The target is ribulose-phosphate 3-epimerase, an enzyme of the pentose phosphate pathway. The site spans alanine-rich helix surfaces, neighboring loops, and strands bearing both hydrophobic and charged side chains.

Target sequence: MYLIAPSILSADFARLGEEVTRVLASGADWIHFDVMDNHFVPNLTIGPAVAAALKPYLGRPQGGRALLDVHLMVQPVDALVEAFAAAGADLISFHPEASLHVDRTLQLIRTAGCKTGLAFNPATPLEVLEYVIDKVDLVLVMSVNPGFGGQSFLDAALLKLERARRLIDASGRDIRLEVDGGIKIGNIQRAAAAARPRPPPRARRTQGQPPRRAPRRPESRPLTVRTP

Starting nanobody (VHH): EVQLLESGGGEVQPGGSLRLSCAASGFTFSDYKMSWYRQAPGKQREWVSTIIATGGTAYAESVKGRFTISRDNAKNTLYLQMSSLRAEDTAVYYCATEAVYDSWDYYDDEGTYWGQGTLVTVKP

Backbone model:
Amino acid sequence: MYLIAPSILSADFARLGEEVTRVLASGADWIHFDVMDNHFVPNLTIGPAVAAALKPYLGRPQGGRALLDVHLMVQPVDALVEAFAAAGADLISFHPEASLHVDRTLQLIRTAGCKTGLAFNPATPLEVLEYVIDKVDLVLVMSVNPGFGGQSFLDAALLKLERARRLIDASGRDIRLEVDGGIKIGNIQRAAAAARPRPPPRARRTQGQPPRRAPRRPESRPLTVRTP
Amino acid sequence: EVQLLESGGGEVQPGGSLRLSCAASGFTFSDYKMSWYRQAPGKQREWVSTIIATGGTAYAESVKGRFTISRDNAKNTLYLQMSSLRAEDTAVYYCATEAVYDSWDYYDDEGTYWGQGTLVTVKP
């Protein structure tokens, strides 16, 4: 079905560790960490010191720790990558519009030891994926514009989720799909359906091709939903 | 087989200094985030510091300004320089890797490897 990634933006920042512990006890899968600089988006949030302070609270009741899902809504991007990676980020996503050198920024995140993500605003086309998809571990589809509250889910985001899923499946890579903004009980099943993996048509293989790598483990929950 | 071997612990007076080392083998050390943790008697293990492959660092608030993490990738060795030591720094110190399991459904630390620990005692 889907993974749940609550954002800390709605938390009481004075009690953030307790808030994180509570959402993980309630079954949250990841913690979504929205970083805004009041330049790329018209809001200012939190930095690497807050992420480092949260490390002790990421333990999950089922064992292990929650993935710290850092979403950079900042410009420039590259200056914060190492700081957030050292502070405990497991995944760092950024907007292609915020980097003049998307390929280099993706490589910087990977070299820092994090999974890579690209975030796409409602009007941003997916075509940048074409030449960098081998360096992308997650695609984040925004169903509202970042930094603005109270927006409704855009039905056009369903079309983008379907297209992103097709690009991911065609790549043959294990790339995660995430959606953010305006997700409610009334639209969550449509988002999950739009993002559902479809088995590709079985193409006939020529003899002498190298064997496929070991099959990827099937995704039981292929969509991650950022919740307020 | 992954191995992490801590050394450099011992007894020290308050205000003193120690340098811990961790010799790593069995994996590509230069690719990994490396961390120090500590466990005082009767307490849970707590995070102390992390250094990423490219040299960026982060510290627990209780040790900022007193401890410095570093690495020598050519020697596969992680370091913790501790200064201005206090009685509350008394603990067994552990070197750790953080291997990320490639599963989006849950994040587990099955690939995290720990050393045996080295004891640091700061006399009261």
């Amino acid at each position: 079905m889907y993974l749940i990634a609550p954002s800390i933006l709605s938390a009481d920042f004075a009690r953030l560790g307790e808030e994180v512990t509570r959402v993980l006890a309630s079954g949250a899968d990841w913690i979504h960490f929205d970083v805004m600089d009041n330049h790329f988006v018209p809001n200012l949030t939190i930095g690497p010191a807050v992420a480092a302070a949260l490390k002790p609270y990421l333990g999950r009741p089922q064992g292990g720790r929650a993935l710290l899902d850092v979403h950079l809504m900042v410009q420039p991007v590259d200056a914060l990558v190492e700081a957030f990676a050292a502070a405990g980020a497991d995944l760092i996503s950024f907007h292609p519009e915020a980097s003049l050198h998307v390929d280099r920024t993706l490589q910087l995140i990977r070299t820092a030891g994090c999974k890579t993500g690209l975030a796409f605003n409602p009007a941003t086309p997916l075509e940048v994926l074409e030449y960098v998809i081998d360096k992308v571990d997650l695609v984040l589809v925004m169903s509202v514009n970042p930094g603005f509250g109270g927006q409704s889910f855009l039905d056009a985001a369903l079309l983008k989720l379907e297209r992103a899923r097709r690009l991911i499946d065609a790549s043959g890579r294990d790339i995660r799909l995430e959606v953010d903004g305006g997700i409610k009980i009334g639209n969550i099943q449509r988002a999950a359906a739009a993002a559902r993996p479809r088995p590709p048509p079985r193409a006939r293989r020529t003899q002498g091709q190298p064997p496929r790598r070991a099959p990827r483990r099937p995704e039981s929950r292929p969509l991650t939903v950022r919740t307020p | 087989e992954v191995q992490l071997l801590e050394s450099g612990g011992g007894e020290v007076q308050p205000g003193g200094s120690l340098r811990l080392s961790c010799a790593a083998s069995g994996f590509t050390f230069s690719d990994y985030k490396m961390s120090w943790y500590r466990q005082a008697p009767g307490k849970q293990r707590e995070w102390v510091s992390t250094i990423i492959a490219t040299g960026g660092t982060a510290y627990a608030e209780s040790v900022k300004g007193r401890f410095t993490i570093s690495r020598d990738n050519a020697k596969n060795t992680l370091y913790l320089q501790m200064s201005s030591l206090r009685a509350e720094d008394t603990a067994v110190y552990y070197c750790a890797t953080e291997a990320v399991y490639d599963s989006w459904d849950y994040y587990d630390d099955e690939g995290t490897y720990w050393g045996q620990g080295t004891l640091v005692t700061v006399k009261p």

None of these binders has been made or assayed, so every structure and outcome is computed. Numbering runs sequentially along each chain and follows no antibody scheme. Residues belong to the binder unless marked as the target's. Each mutant is built from and compared with the reference, the best design so far.

## Mutant 1

What happens when two CDR3 residues trade places, in D105Y+Y107D?

Prediction: The calculation is indifferent, and the start remains the reference. The pose shifts. Y105 hydrogen-bonds to target E219, where D105 faced a like charge, and D107 forms a salt bridge with target R217. Position 107 loses its hold on target R65, but Y106 takes over, so gains and losses may cancel.

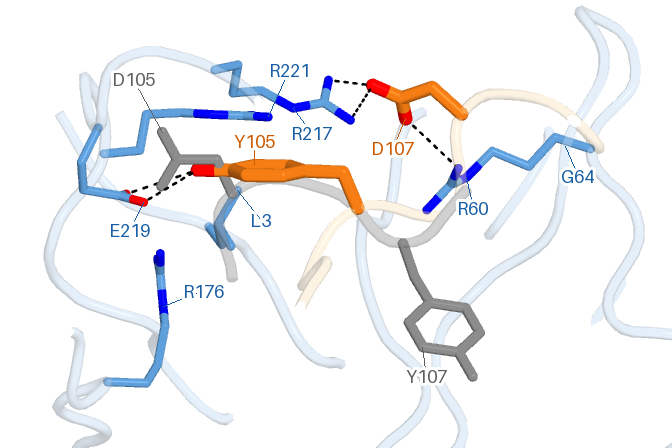
D105Y+Y107D near target R217 and E219, old binder overlaid on the new pose, with old side chains gray, new ones orange and target residues blue. These views use one predicted model apiece and draw its polar contacts as dashes; the text follows the consensus of the predictions, so the two can differ.

## Mutant 2

What does adding a side chain in CDR2 do, with G56H?

Prediction: The calculation strongly favors it, and it becomes the reference. Glycine only grazes target E82 and A86, whereas histidine rests against target E82 and A83. The ring probably covers helix surface that glycine leaves bare.

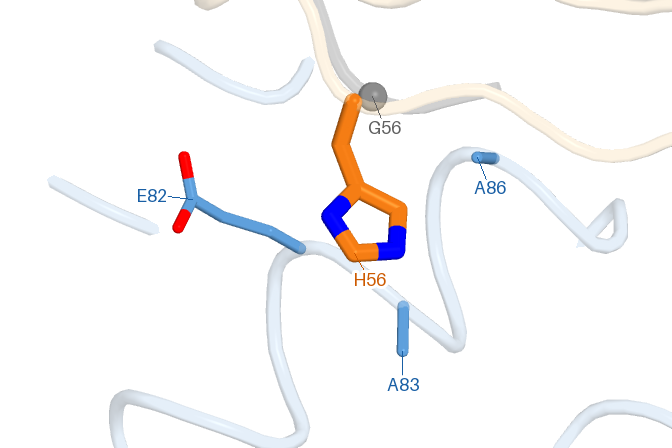
G56H beside target E82, A83 and A86.

## Mutant 3

How does K33W+E110Y, replacing two charges with aromatics, fare?

Prediction: It is strongly disfavored, and no reliable pose emerges. In the reference, K33 of CDR1 hydrogen-bonds to the backbone of target A85 and A89, while E110 of CDR3 pairs with target R216. The aromatics are unlikely to reproduce these interactions, and either loss could matter.

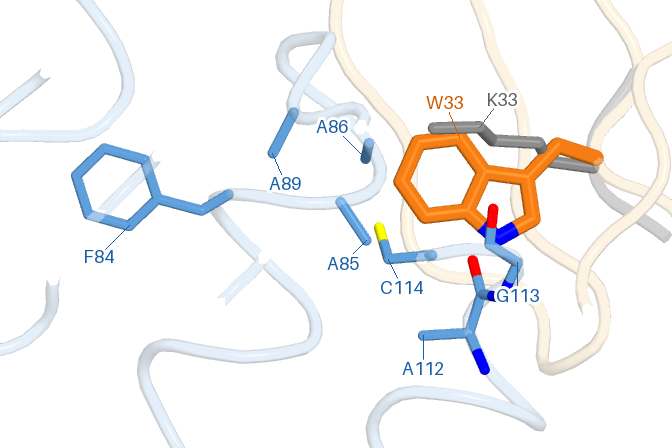
K33W overlaid on the earlier pose, near target A85, A89 and G113.

## Mutant 4

What about a positive charge in CDR3, V100R?

Prediction: This is a near tie, so the reference stays. Valine has no lasting target contact, and arginine, in a shifted pose, only brushes target K115.

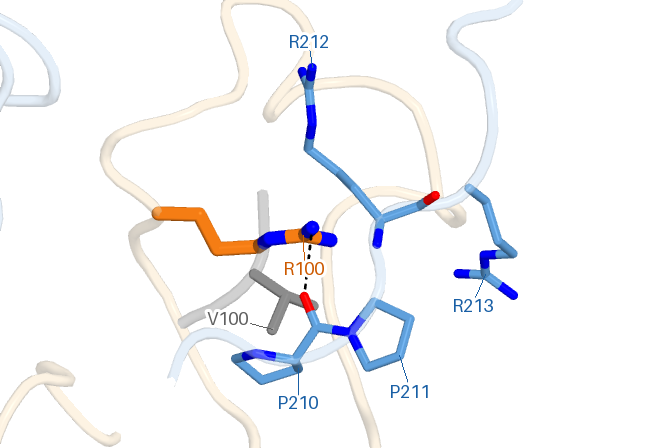
V100R near target P211 and R212, old binder overlaid on the new pose.

## Mutant 5

Where does T50V+W104R+Y106L land?

Prediction: The trio is heavily disfavored and cannot be placed with confidence. In the reference, T50 of CDR2 touches target A86, and Y106 engages target R60. W104 of CDR3 nestles among target W30, L67, L91, K115, D137, L138 and R176. Replacing that broad ring with a cation near two basic residues is a plausible cause, though it is not tested alone.

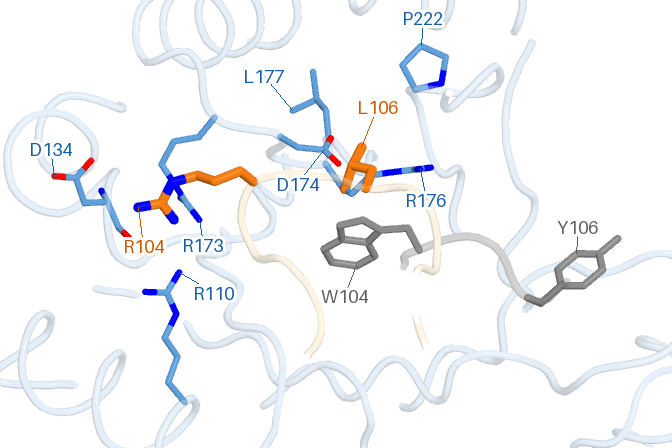
W104R+Y106L overlaid on the earlier pose, near target D174 and R176.

## Mutant 6

How does CDR2 respond to the larger residues of T50Y+A53L?

Prediction: The calculation strongly disfavors them and finds no dependable pose. T50 lies against target A86, and A53 skims target T111. There may be too little room for one or both replacements.

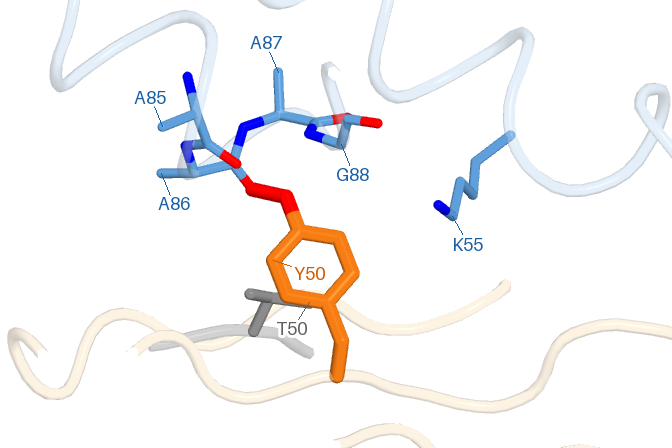
T50Y near target K55, A86 and A87.

## Mutant 7

And a single enlargement in CDR2, A58L?

Prediction: This is strongly disfavored, leaving the pose uncertain. The methyl group of A58 meets target A86 directly, so leucine probably crowds a close fit.

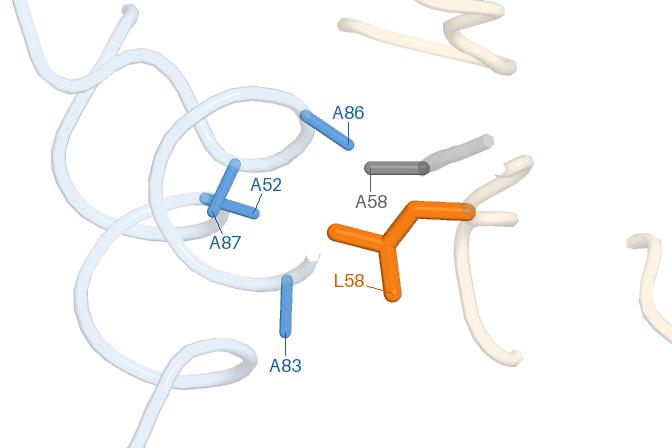
A58L beside target A83, A86 and A87.

## Mutant 8

Does extra bulk matter in CDR3, with A99I?

Prediction: It is neither favored nor disfavored, and is not kept. Neither alanine nor isoleucine holds a stable contact with the target.

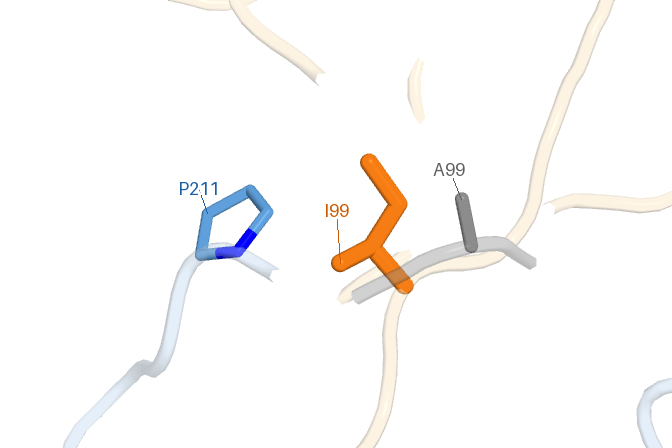
A99I with target P211.

## Mutant 9

What follows from reshaping CDR2 with T50I+I52Y+T54H?

Prediction: The set is disfavored by a wide margin, with no trustworthy pose. In the reference, T50 meets target A86, I52 fits among target E82, A85, A86 and A112, and T54 hydrogen-bonds to target E82. Enlarging all three may overfill this snug patch.

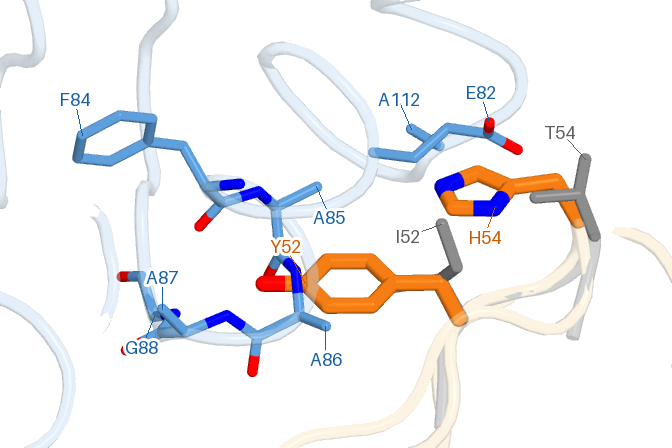
I52Y+T54H overlaid on the earlier pose, near target E82, A85 and A86.

## Mutant 10

What if a CDR3 ring becomes a small amide, Y107N?

Prediction: The calculation sees little difference, and the reference stands. Tyrosine leans on target R217, while asparagine only grazes target R60, G63 and G64. Elsewhere, E98 loses its salt bridge to target R65 but escapes the like charge of target D90, and Y101 gains a backbone hydrogen bond to target K115. The ring appears dispensable.

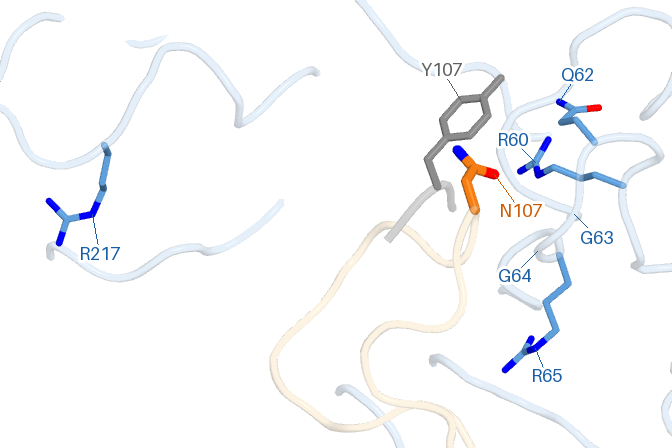
Y107N among target R60, G63, G64 and R217.

## Mutant 11

How does I52L+Y106A, an isomer swap plus a truncation, compare?

Prediction: It is disfavored by the calculation. L52 keeps the same neighbors, and A106 still touches target R60 but loses the backbone hydrogen bond. Although D105 gains a salt bridge to target R221, K33 loses its bonds to target A85 and A89. That indirect loss may explain the result, but it cannot be assigned to either substitution.

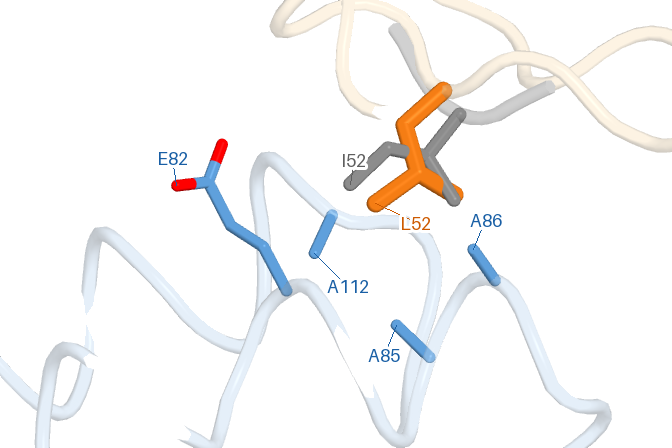
I52L among target E82, A85, A86 and A112.

## Mutant 12

What comes of A53G+Y101K, which alters CDR2 and CDR3 together?

Prediction: The pair is favored, and both substitutions enter the reference. Glycine gives up only a faint contact with target T111. Where Y101 merely brushed target K115, K101 hydrogen-bonds to the backbone of target R110 and lies along target G113 and C114. W104 also gains a bond to the backbone of target D174, while it and I52 lose some packing. The lysine's reach may help, but its effect is not isolated.

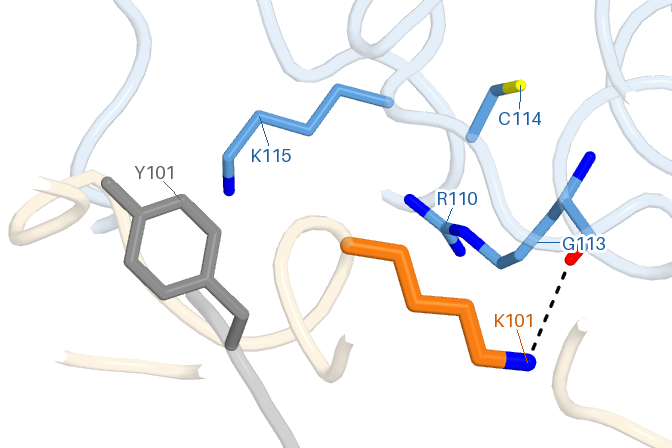
Y101K near target R110, G113 and C114, old binder overlaid on the new pose.

## Mutant 13

What is the effect of T54E+Y113T?

Prediction: The calculation disfavors it sharply. Position 113 has no steady contact either way, but position 54 loses its hydrogen bond to target E82. The pose shifts, and K33 releases the target backbone. Repulsion between the two glutamates is a reasonable inference.

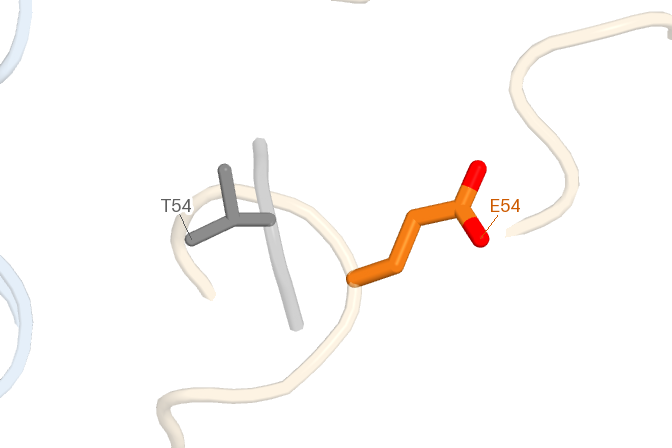
T54E, with the old binder overlaid on the new pose.

## Mutant 14

How does K33F+S103K+Y107F rank?

Prediction: It is strongly disfavored, and no convincing complex forms in the model. Phenylalanine cannot supply the side-chain hydrogen bonds of K33. The other substitutions may also disturb the backbone bond from S103 to target K115, or the packing of Y107 against target R60 and R217.

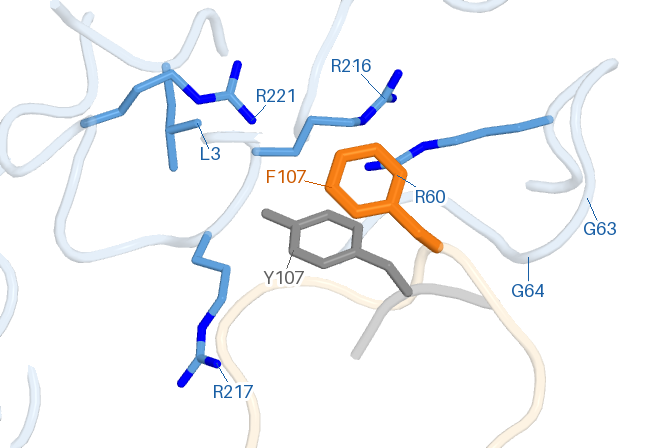
Y107F near target R60, R217 and R221.

## Mutant 15

What does A99I do on the current reference?

Prediction: The result is neutral, so the reference is unchanged. Position 99 still makes no persistent contact, and added packing elsewhere, I52 on target A112 and V100 on target K115, brings no clear benefit.

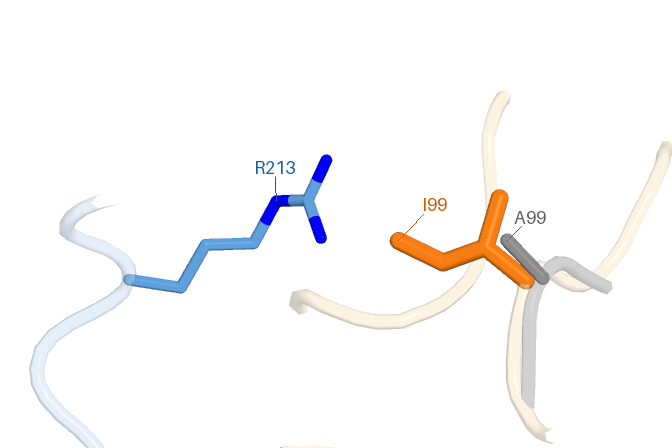
A99I with target R213.

## Mutant 16

What if a CDR1 charge is reversed, K33D?

Prediction: The reversal is strongly disfavored, with no reliable pose. Lysine's ammonium group donates hydrogen bonds to the backbone of target A85 and A89. Aspartate is shorter and negatively charged, and presumably cannot satisfy those carbonyls. Here the effect belongs to position 33 alone.

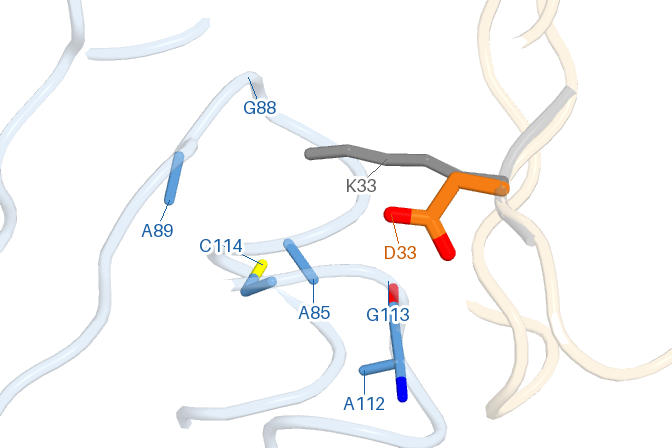
K33D overlaid on the earlier pose, near target A85 and A89.

## Mutant 17

How do the substitutions in H56Y+A99I+V100R behave together?

Prediction: The calculation favors the combination, which becomes the reference. Y56 covers target E82 and A83 as histidine did, and I99 has no stable contact. R100 gives up valine's contacts with target D90 and K115 and approaches the like charge of target R65, so the local contacts do not explain the gain.

Elsewhere, I52 and W104 regain packing and Y106 bonds backbone to backbone with target R65, although K101 loses packing and W104 its bond to target D174. Since A99I and V100R were each neutral alone, tyrosine may contribute, but so may the combination.

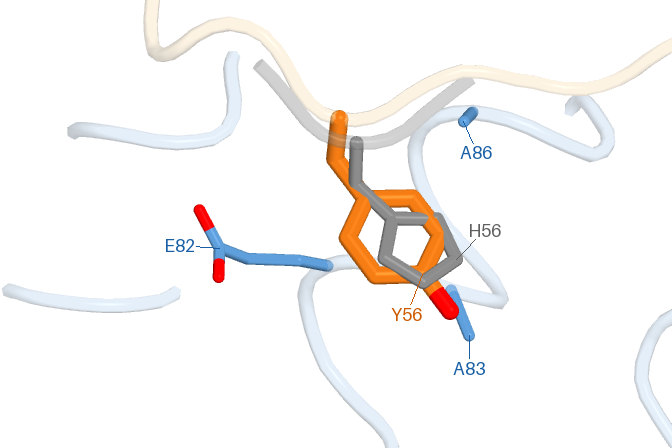
H56Y beside target E82, A83 and A86.

## What this target wants

The best design overall is mutant 17, which carries A53G+G56Y+A99I+V100R+Y101K and is strongly favored over the start by the calculation.

Final sequence: EVQLLESGGGEVQPGGSLRLSCAASGFTFSDYKMSWYRQAPGKQREWVSTIIGTGYTAYAESVKGRFTISRDNAKNTLYLQMSSLRAEDTAVYYCATEIRKDSWDYYDDEGTYWGQGTLVTVKP

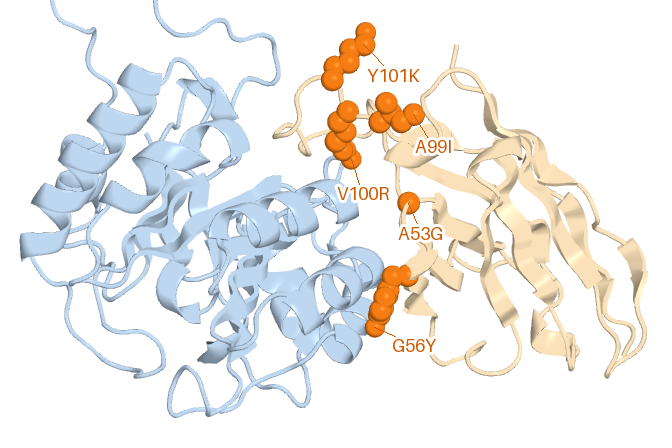
The final complex, with the target pale blue, the binder pale orange and side chains that differ from the start as orange spheres.

The predictions favor lysine at 33, donating hydrogen bonds to the backbone of target A85 and A89. Along the target helix from E82 to A86, they favor a close-fitting CDR2: an aromatic ring at 56, isoleucine at 52, a small hydrogen-bond donor at 54, and compact residues at 50 and 58. Framework W47, never varied, rests on target A52 and K55.

In CDR3, the favored designs keep tryptophan at 104 against the target's strands, and the best adds backbone hydrogen bonds from S103 and Y106. Positions 99, 100 and 107 appear more tolerant.

The clearest things to avoid are an acid at 33 and added bulk at 58. Combined substitutions also argue, less directly, against aromatics at 33, larger residues around 50 and 52, an acid facing target E82, and arginine in place of W104.